# Redesigning a three-helix minibinder against a bacterial HTH cro/C1-type domain

The most distinctive residue of this site is a tryptophan, a broad, flat, mostly nonpolar side chain, set in a helix next to a tyrosine. A second tryptophan sits in a nearby loop. The target is an HTH cro/C1-type domain-containing protein from bacteria, a family best known for binding DNA. The binder is a minibinder of 64 residues. Every structure and every effect described here was computed, and none has been confirmed by experiment.

Target sequence: MTPLGAKMRQMRRDRKITLKQMAADLNVSSAYLSALEHGHRGKPTWYMLQRIIAYFNVIWDEAEELQRLADLSDPKITIDTAGLDPKATTLSNKLAHNINSLEPSDLEFLIQEVEQRGARARAKK

Starting binder sequence: SREERLEELYREAKRHHDAAAAEGDAEAARAVYERFLEESRAFGPYADPVRKTIRRMLEAVEAR

This is the structural model for those sequences.
Amino acid sequence: MTPLGAKMRQMRRDRKITLKQMAADLNVSSAYLSALEHGHRGKPTWYMLQRIIAYFNVIWDEAEELQRLADLSDPKITIDTAGLDPKATTLSNKLAHNINSLEPSDLEFLIQEVEQRGARARAKK
Amino acid sequence: SREERLEELYREAKRHHDAAAAEGDAEAARAVYERFLEESRAFGPYADPVRKTIRRMLEAVEAR
Repeated sequence: MTPLGAKMRQMRRDRKITLKQMAADLNVSSAYLSALEHGHRGKPTWYMLQRIIAYFNVIWDEAEELQRLADLSDPKITIDTAGLDPKATTLSNKLAHNINSLEPSDLEFLIQEVEQRGARARAKK
Repeated sequence: SREERLEELYREAKRHHDAAAAEGDAEAARAVYERFLEESRAFGPYADPVRKTIRRMLEAVEAR
């Protein structure tokens, strides 16, 4: 399950829409939409995401949340640390080696630390 | 590609909109999205989903 997939499922359930109905409305296969929700196809194209946003008829913060979640929902990522501080390379490799062993609470803590420190760095310019 | 060109147009509009909104310039922010609606006509129906969302945003502002 990806962050985007979890959010899409929540929005479908809140609106009492089945996967089959949504796939029909978007003119895609149920298999495609199921794979997208479960993270087996990676993130949707930007255009497909715009169709999903329009389908749920959401705007502002909720539409931006969908875009952010899609950006974070590629289940296979590459982190290119060439030219960065050696600690960036070390961190990325340690994460890759340990990611399967981290508990959900550990993952949540690390996500919050990354977000907090990234926000501080952007505020400094 | 057509998708890449539409995405570029949208991201540029969103960046300008968000900057104007952050400065509290609601009129400038609104004008940016109205320009997107005009410029996206070049894409025909392909841009309809994006325009629907943009129009929905504009209507929500006007309803306040």

The helix tryptophan is the target's W46, its neighbor is Y47, and the loop tryptophan is W60. In the starting model, two binder helices covered them. On helix 1, the side chain of E3 hydrogen-bonded to the backbone of W46 and Y47, while L6, E7 and Y10 packed on W46. Further along, K14 formed a salt bridge with the target's E64, and H17 lay against W60. On helix 3, Y46, P49 and V50 covered Y47, Q50, R51 and part of W46. K52 hydrogen-bonded to the backbone of A54, and R56, M57 and V61 reached N57, I59 and W60. Helix 2 made no steady contact.

Each mutant below was built on the running best at that point and compared with it.

1. The first mutant combined E7D, Y10Q and A60L, and it was predicted to strongly destabilize the complex. In the starting design, E7 and Y10 both packed on the target's W46 from helix 1, while A60, on helix 3, only grazed I59 and W60. The mutant's binding pose was too uncertain for its new contacts to be read. One plausible factor is that glutamine gave up the aromatic ring that tyrosine had set against W46. The starting design remained the running best.

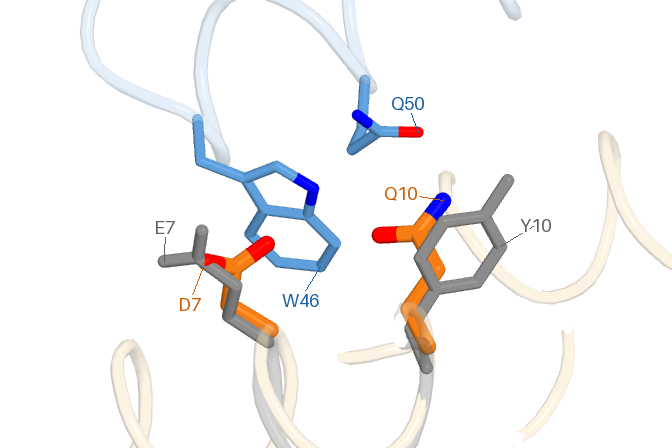
Binder mutations Y10Q and E7D near the target's W46 and Q50, with old side chains in gray, new ones in orange and target residues in blue; the mutant is laid onto the earlier pose. Each close-up shows one of several predicted models, with close polar atoms joined by dashes; a bond that most other predictions lack is treated as absent in the text.

2. K52E and T53M, neighbors on helix 3, were together predicted to destabilize the complex. K52 had hydrogen-bonded to the backbone of the target's A54, and E52 held no steady contact. M53 did pack on the target's I53 and A63, where T53 had only brushed the surface. Elsewhere, H17 lost W60 and R56 lost I59. The swap of a positive for a negative charge at 52 may have contributed. The mutant was set aside.

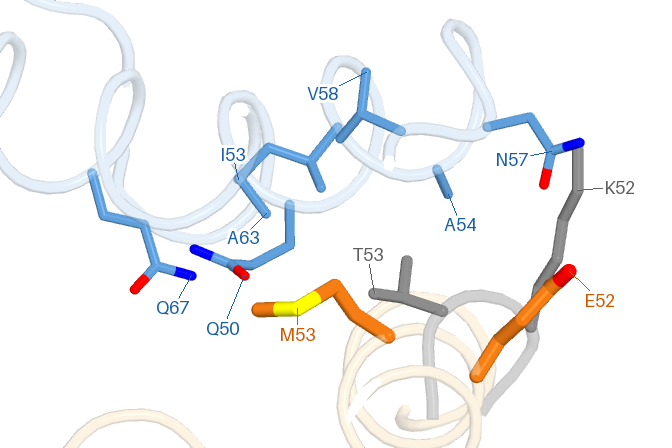
Binder mutations T53M and K52E near the target's I53, A54, N57 and A63.

3. L6Y, E7Q and R56E made up the next mutant, for which a large destabilization of the complex was predicted. L6 and E7 had packed on the target's W46, and R56 on N57 and I59 at the far end of the interface. No trustworthy pose came back, so the replacement contacts are unknown. R56E reversed a charge, which may have hurt, but the three mutations can't be separated. The starting design was kept.

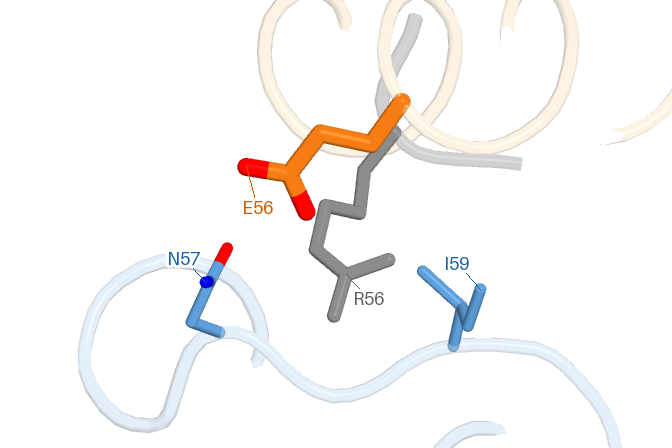
Binder mutation R56E near the target's N57 and I59, with the mutant laid onto the earlier pose.

4. H17R was paired with K52E, and the pair was predicted to destabilize the complex. R17 still packed on the target's W60, as H17 had. E52 lost the lysine's hydrogen bond to the backbone of A54 and merely skimmed A54 and N57. Y33 of the binder gained a contact with W60 while V61 lost one. As before, the reversed charge at 52 is a reasonable suspect, though H17R may share the blame. The running best did not change.

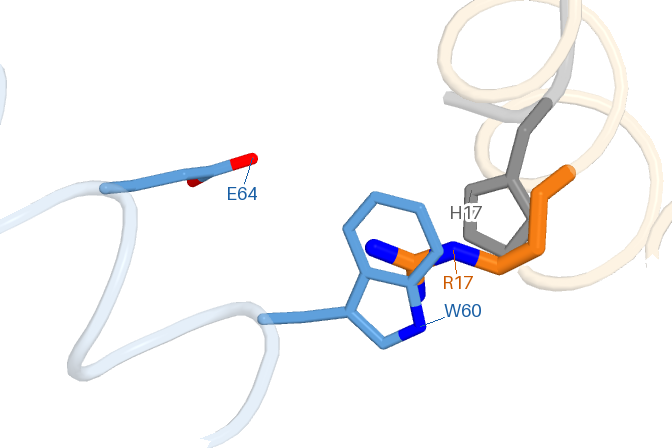
Binder mutation H17R near the target's W60 and E64.

5. With L6R, E7K and R64Y in place, the complex was predicted to be strongly destabilized. L6 and E7 were both W46 contacts on helix 1, and R64, at the binder's loose C-terminal end, just touched W60. The model could not settle on a pose. L6R put a charged side chain where a nonpolar one had met a largely nonpolar ring, a likely cost. The starting design stayed in place.

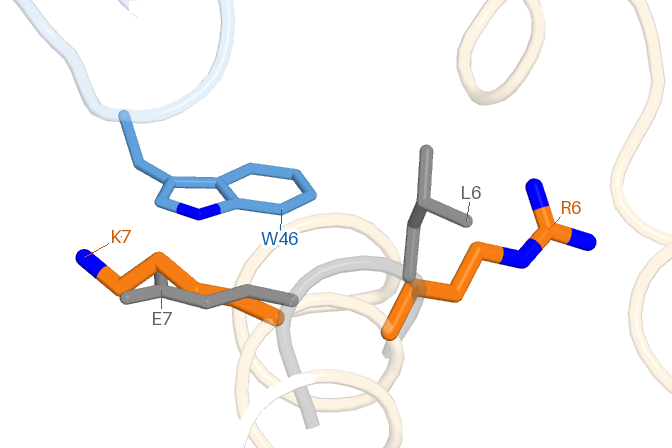
Binder mutations E7K and L6R near the target's W46.

6. R56I and R64V were predicted to destabilize the complex. I56 kept the arginine's packing on the target's N57 and I59, K52 added packing on A54, and V64 lost the slight touch that R64 had made on W60. The contact list therefore gives little sign of harm. Both mutations removed a positive charge, which may matter more than the contacts suggest. Neither was carried forward.

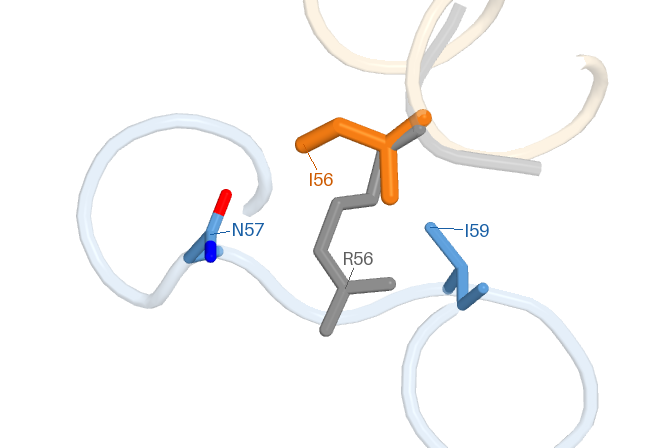
Binder mutation R56I near the target's N57 and I59.

7. The mutant carrying E7V and M57Y was predicted to destabilize the complex. V7 still packed on the target's W46. Y57 kept W60 but lost I59, which M57 had also covered, and H17 came away from W60. Tyrosine is bulkier and more polar than methionine, so it may have fitted less well beside I59 and W60. The starting design was still the running best.

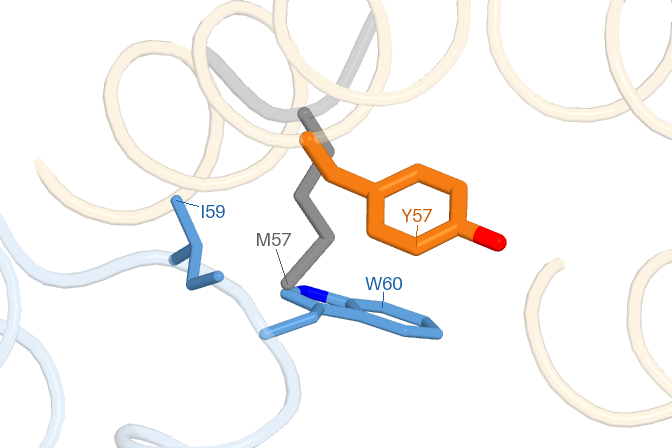
Binder mutation M57Y near the target's I59 and W60.

8. H17F on helix 1 and R35W on helix 2 were together predicted to stabilize the complex. F17 packed on the target's W60, just as H17 had. Around it, D18 gained a hydrogen bond to W60, A21 began packing on W60, and K52 packed on A54. Position 35 had no steady target contact before or after. Phenylalanine is aromatic and less polar than histidine, which probably suits a tryptophan, but R35W may also have contributed. This mutant became the running best.

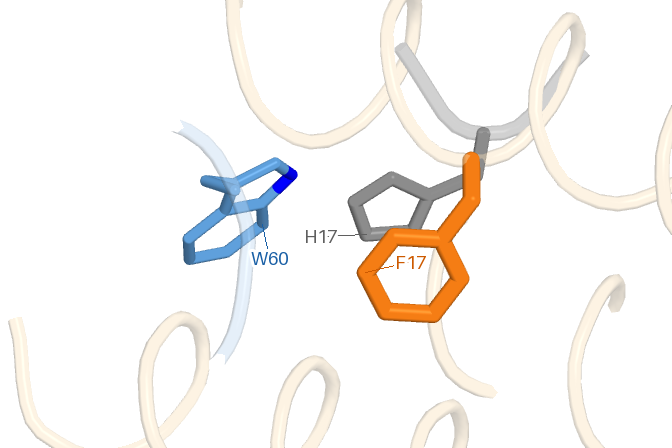
Binder mutation H17F near the target's W60, with the old binder laid onto the new pose.

9. E12F and A19L, both on helix 1, were predicted to leave the stability of the complex about the same. Neither position had a steady target contact before or after the change. That fits the flat result, although two small opposing effects could also cancel. The running best was retained, still with E12 and A19.

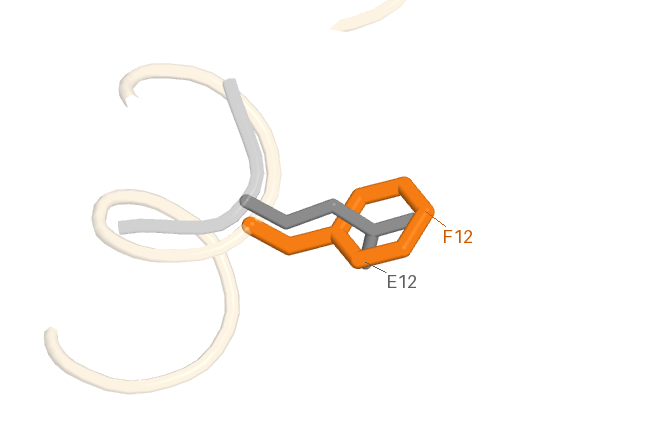
Binder mutation E12F, with no target residue close enough to be drawn.

10. E12F returned, this time with Y33F on helix 2 and D48N on helix 3, and the trio was predicted to stabilize the complex. None of the three positions touched the target steadily before or after, and A21 even lost its packing on W60. The contacts don't explain the gain. An effect inside the binder is possible, since two of the changes made side chains less polar and the third removed a charge. All three mutations were carried forward.

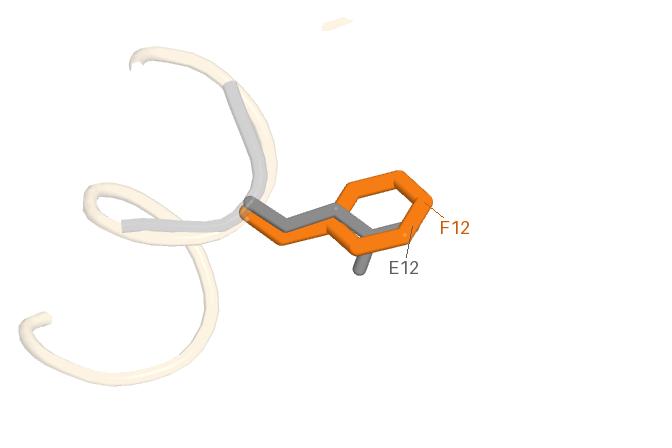
Binder mutation E12F in its second setting, with no target residue close enough to be drawn.

11. E7D, R56M and M57F were predicted to strongly destabilize the complex. On paper the interface looked intact: D7 packed on the target's W46, M56 on N57 and I59, and F57 on I59 and W60. There were even gains, with A21 packing on W60 and K52 hydrogen-bonding to N57. The contacts do not account for the loss. R56M did remove a positive charge, a possible factor. The running best held.

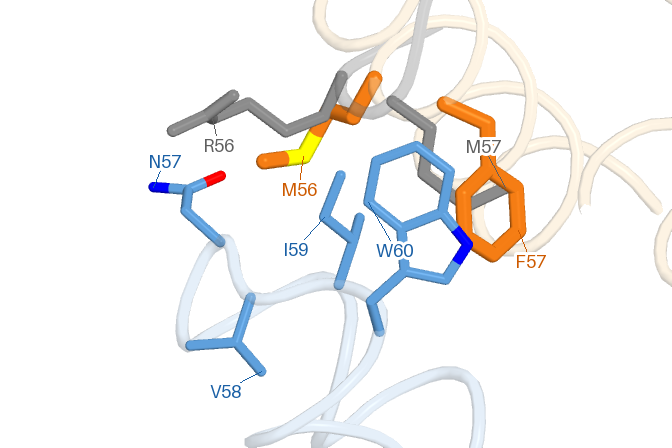
Binder mutations R56M and M57F near the target's N57, V58, I59 and W60.

12. For R56H with V61I, both on helix 3, a strong destabilization of the complex was predicted. H56 packed on the target's N57 and I59 as the arginine had, and I61 packed on W60 as the valine had. So the same partners were touched, yet the result was much poorer. Histidine is shorter than arginine and mostly uncharged at neutral pH, which may be part of the reason. Both mutations were dropped.

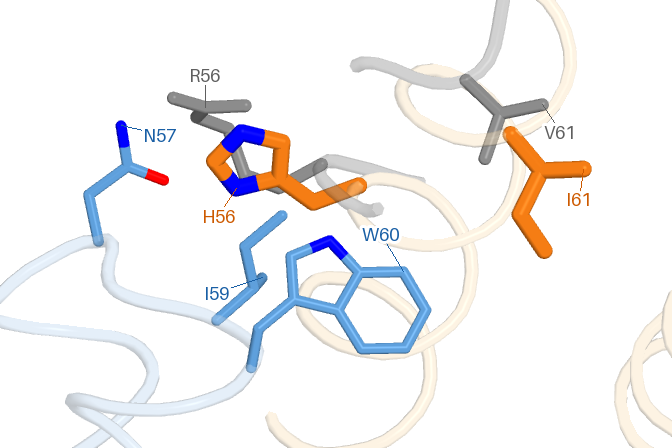
Binder mutations R56H and V61I near the target's N57, I59 and W60.

13. E3A and K14A, two alanine mutations on helix 1, were predicted to destabilize the complex. E3 had used its side chain to hydrogen-bond to the backbone of the target's W46 and Y47, and A3 only grazed W46. K14 had formed a salt bridge with E64, and A14 made no steady contact. R64 gained packing on W60. Alanine can supply neither the hydrogen bonds nor the charge, so the loss is easy to rationalize, if not to divide between the two. E3 and K14 were retained.

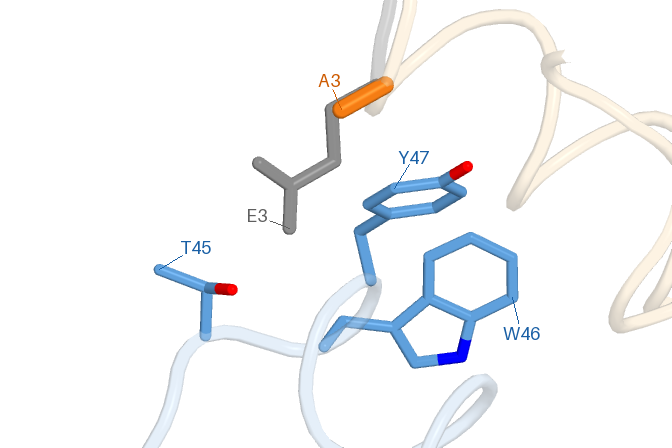
Binder mutation E3A near the target's T45, W46 and Y47.

14. K52H and M57I formed a mutant that was predicted to destabilize the complex strongly. H52 still packed on the target's A54 but exchanged the bond to its backbone for one to N57. I57 kept I59 and W60. R56 gained hydrogen bonds to N57, while E3 lost its bond to the backbone of W46 and D18 lost W60. The losses on helix 1 may have outweighed the gains around N57. The running best was unchanged.

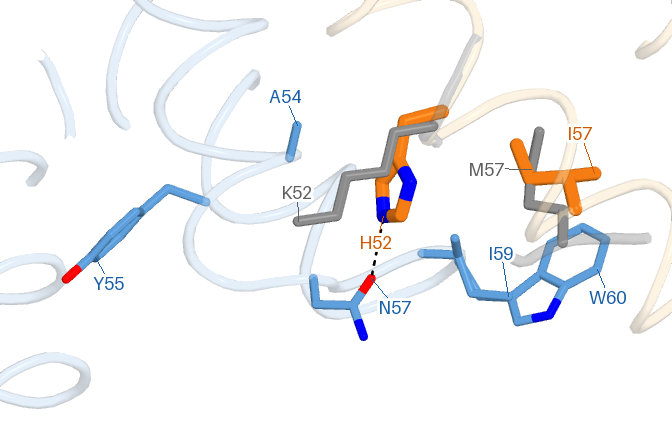
Binder mutations K52H and M57I near the target's A54, N57, I59 and W60.

15. Y46R and A60Q, at opposite ends of helix 3, were predicted to strongly destabilize the complex. R46 kept its packing on the target's Y47 and the hydrogen bond from its own backbone. A60 had packed on W60; Q60 packed on I59 and hydrogen-bonded to W60. Meanwhile, E3 lost its bonds to the backbone of W46 and Y47, and P49 left Y47. Glutamine is larger and more polar than alanine, so it may have crowded the area near W60. Neither mutation was adopted.

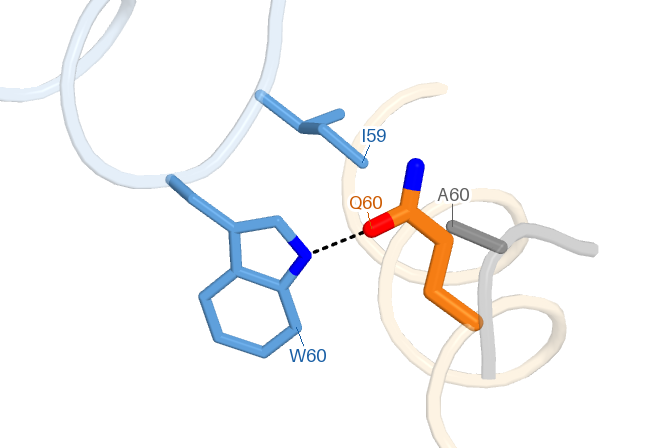
Binder mutation A60Q near the target's I59 and W60.

16. L6M, Y46H and M57L were all fairly modest swaps, and together they were predicted to strongly destabilize the complex. The new side chains touched the same target residues as the old: M6 on W46 and Y47, H46 on Y47, and L57 on I59 and W60. The damage showed up elsewhere, as E3 lost its hydrogen bonds to the backbone of W46 and Y47 and V50 lost W46. Those losses may explain part of the result, but not which mutation caused it. The running best stood.

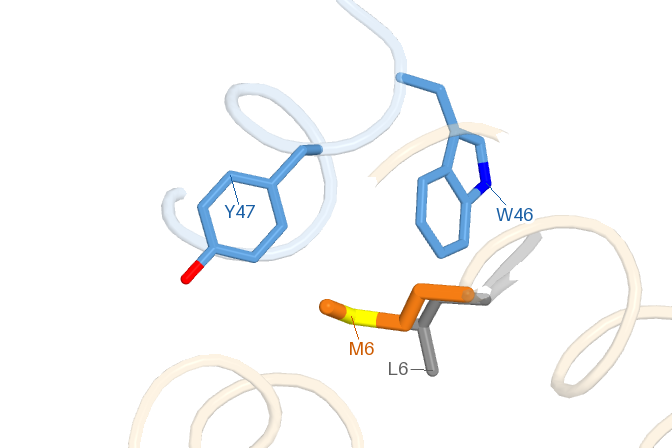
Binder mutation L6M near the target's W46 and Y47.

17. E3L and V50A were predicted to destabilize the complex. L3 still packed on the target's Y47, but the side-chain hydrogen bonds to the backbone of W46 and Y47 were gone. A50 lost the valine's packing on W46 and Q50. The backbone hydrogen bond from the binder's Y46 to Y47 also disappeared, while P49 picked up Q50. Leucine cannot replace glutamate's hydrogen bonds, and alanine is smaller than valine, so either change could have cost something. E3 and V50 stayed.

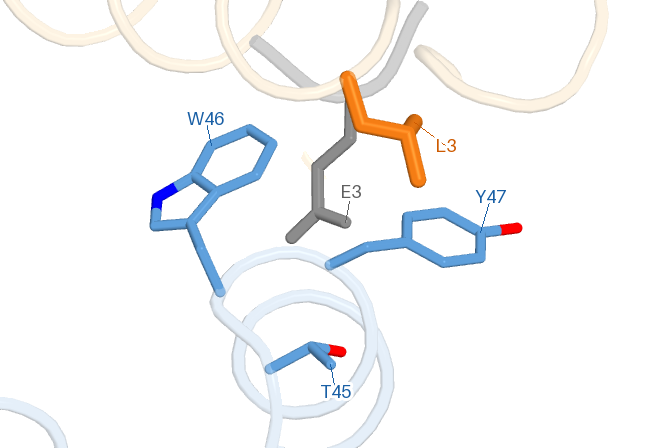
Binder mutation E3L near the target's T45, W46 and Y47.

18. L6I, E7G and A60S were predicted to cause a large destabilization of the complex. I6 held the target's W46 but lost Y47, G7 hardly met W46, and S60 only skimmed I59 and W60. D18 lost its hydrogen bond to W60, and V61 its packing there, against gains by A21 on W60 and R56 on N57. Glycine has no side chain to pack with, a likely contributor among three. The running best was not replaced.

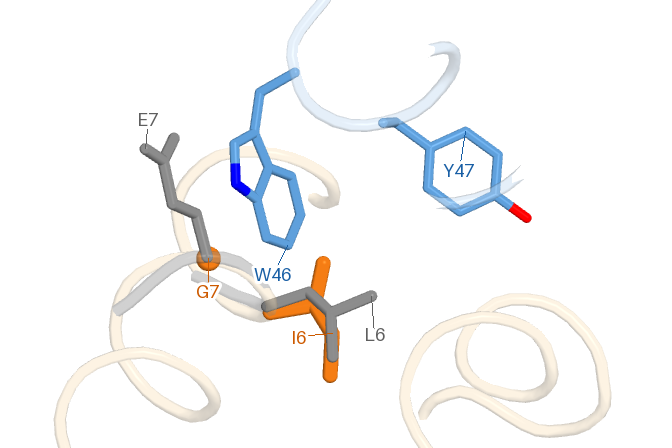
Binder mutations L6I and E7G near the target's W46 and Y47.

19. D18L, Y46F and K52E were predicted to strongly destabilize the complex. L18 packed on the target's W60 but lost the aspartate's hydrogen bond to it, and the nearby like charge of E64 no longer had a counterpart. F46 kept both the packing on Y47 and the backbone hydrogen bond. E52 lost the bond to the backbone of A54, and R56 lost I59. The reversed charge at 52 is again a fair suspect. The running best was kept.

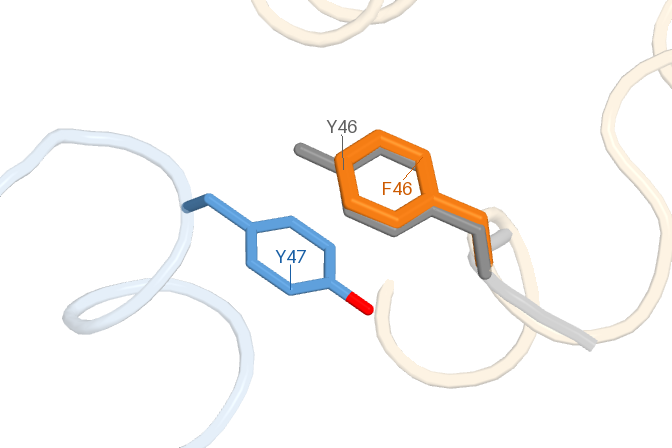
Binder mutation Y46F near the target's Y47.

The overall best was therefore the tenth mutant, which carries H17F, R35W, E12F, Y33F and D48N. Its complex was predicted to be much more stable than the starting one, with a confidently modelled interface.

Final binder sequence: SREERLEELYRFAKRHFDAAAAEGDAEAARAVFEWFLEESRAFGPYANPVRKTIRRMLEAVEAR

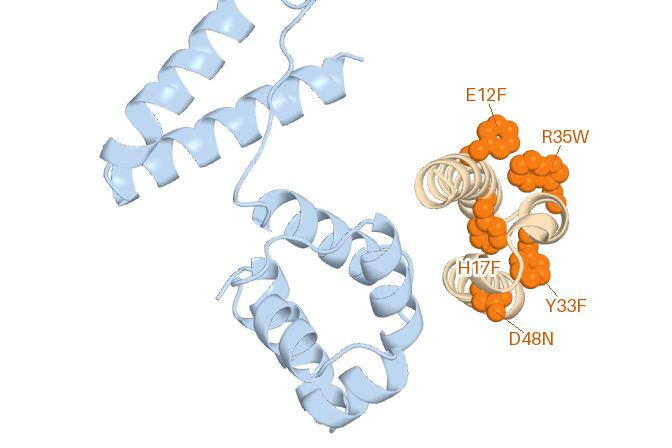
The whole final complex, with the target in pale blue, the binder in pale orange and the side chains that differ from the start as orange spheres.

What does this target want from a binder? Every mutant changed at least two positions, so these lessons are what the predictions favor, not proven single effects.

Around W46 and Y47, they favor keeping E3, whose side chain hydrogen-bonds to the target's backbone; alanine and leucine both lost those bonds. They also favor leucine at 6, tyrosine at 10 and valine at 50 as packing residues, and glutamate at 7. Even methionine or isoleucine at 6 came with large losses. Y46 is best left alone, though the contacts don't say why.

Toward A54 and E64, positive charge looks useful. K52 bonds to the backbone of A54, and glutamate there appeared only in weaker mutants. K14 pairs with E64. R56, beside N57 and I59, is also worth keeping, since no uncharged or acidic replacement helped.

Around W60, the predictions favor an aromatic, nonpolar residue at 17, an aspartate at 18, methionine at 57, a small nonpolar alanine at 60 and valine at 61. Larger or more polar side chains at 60 are best avoided.

Finally, some of the gains came with mutations that never touched the target, at 12, 33, 35 and 48. Positions away from the interface deserve attention too, while the contacts that already hold W46, Y47 and W60 are best disturbed as little as possible.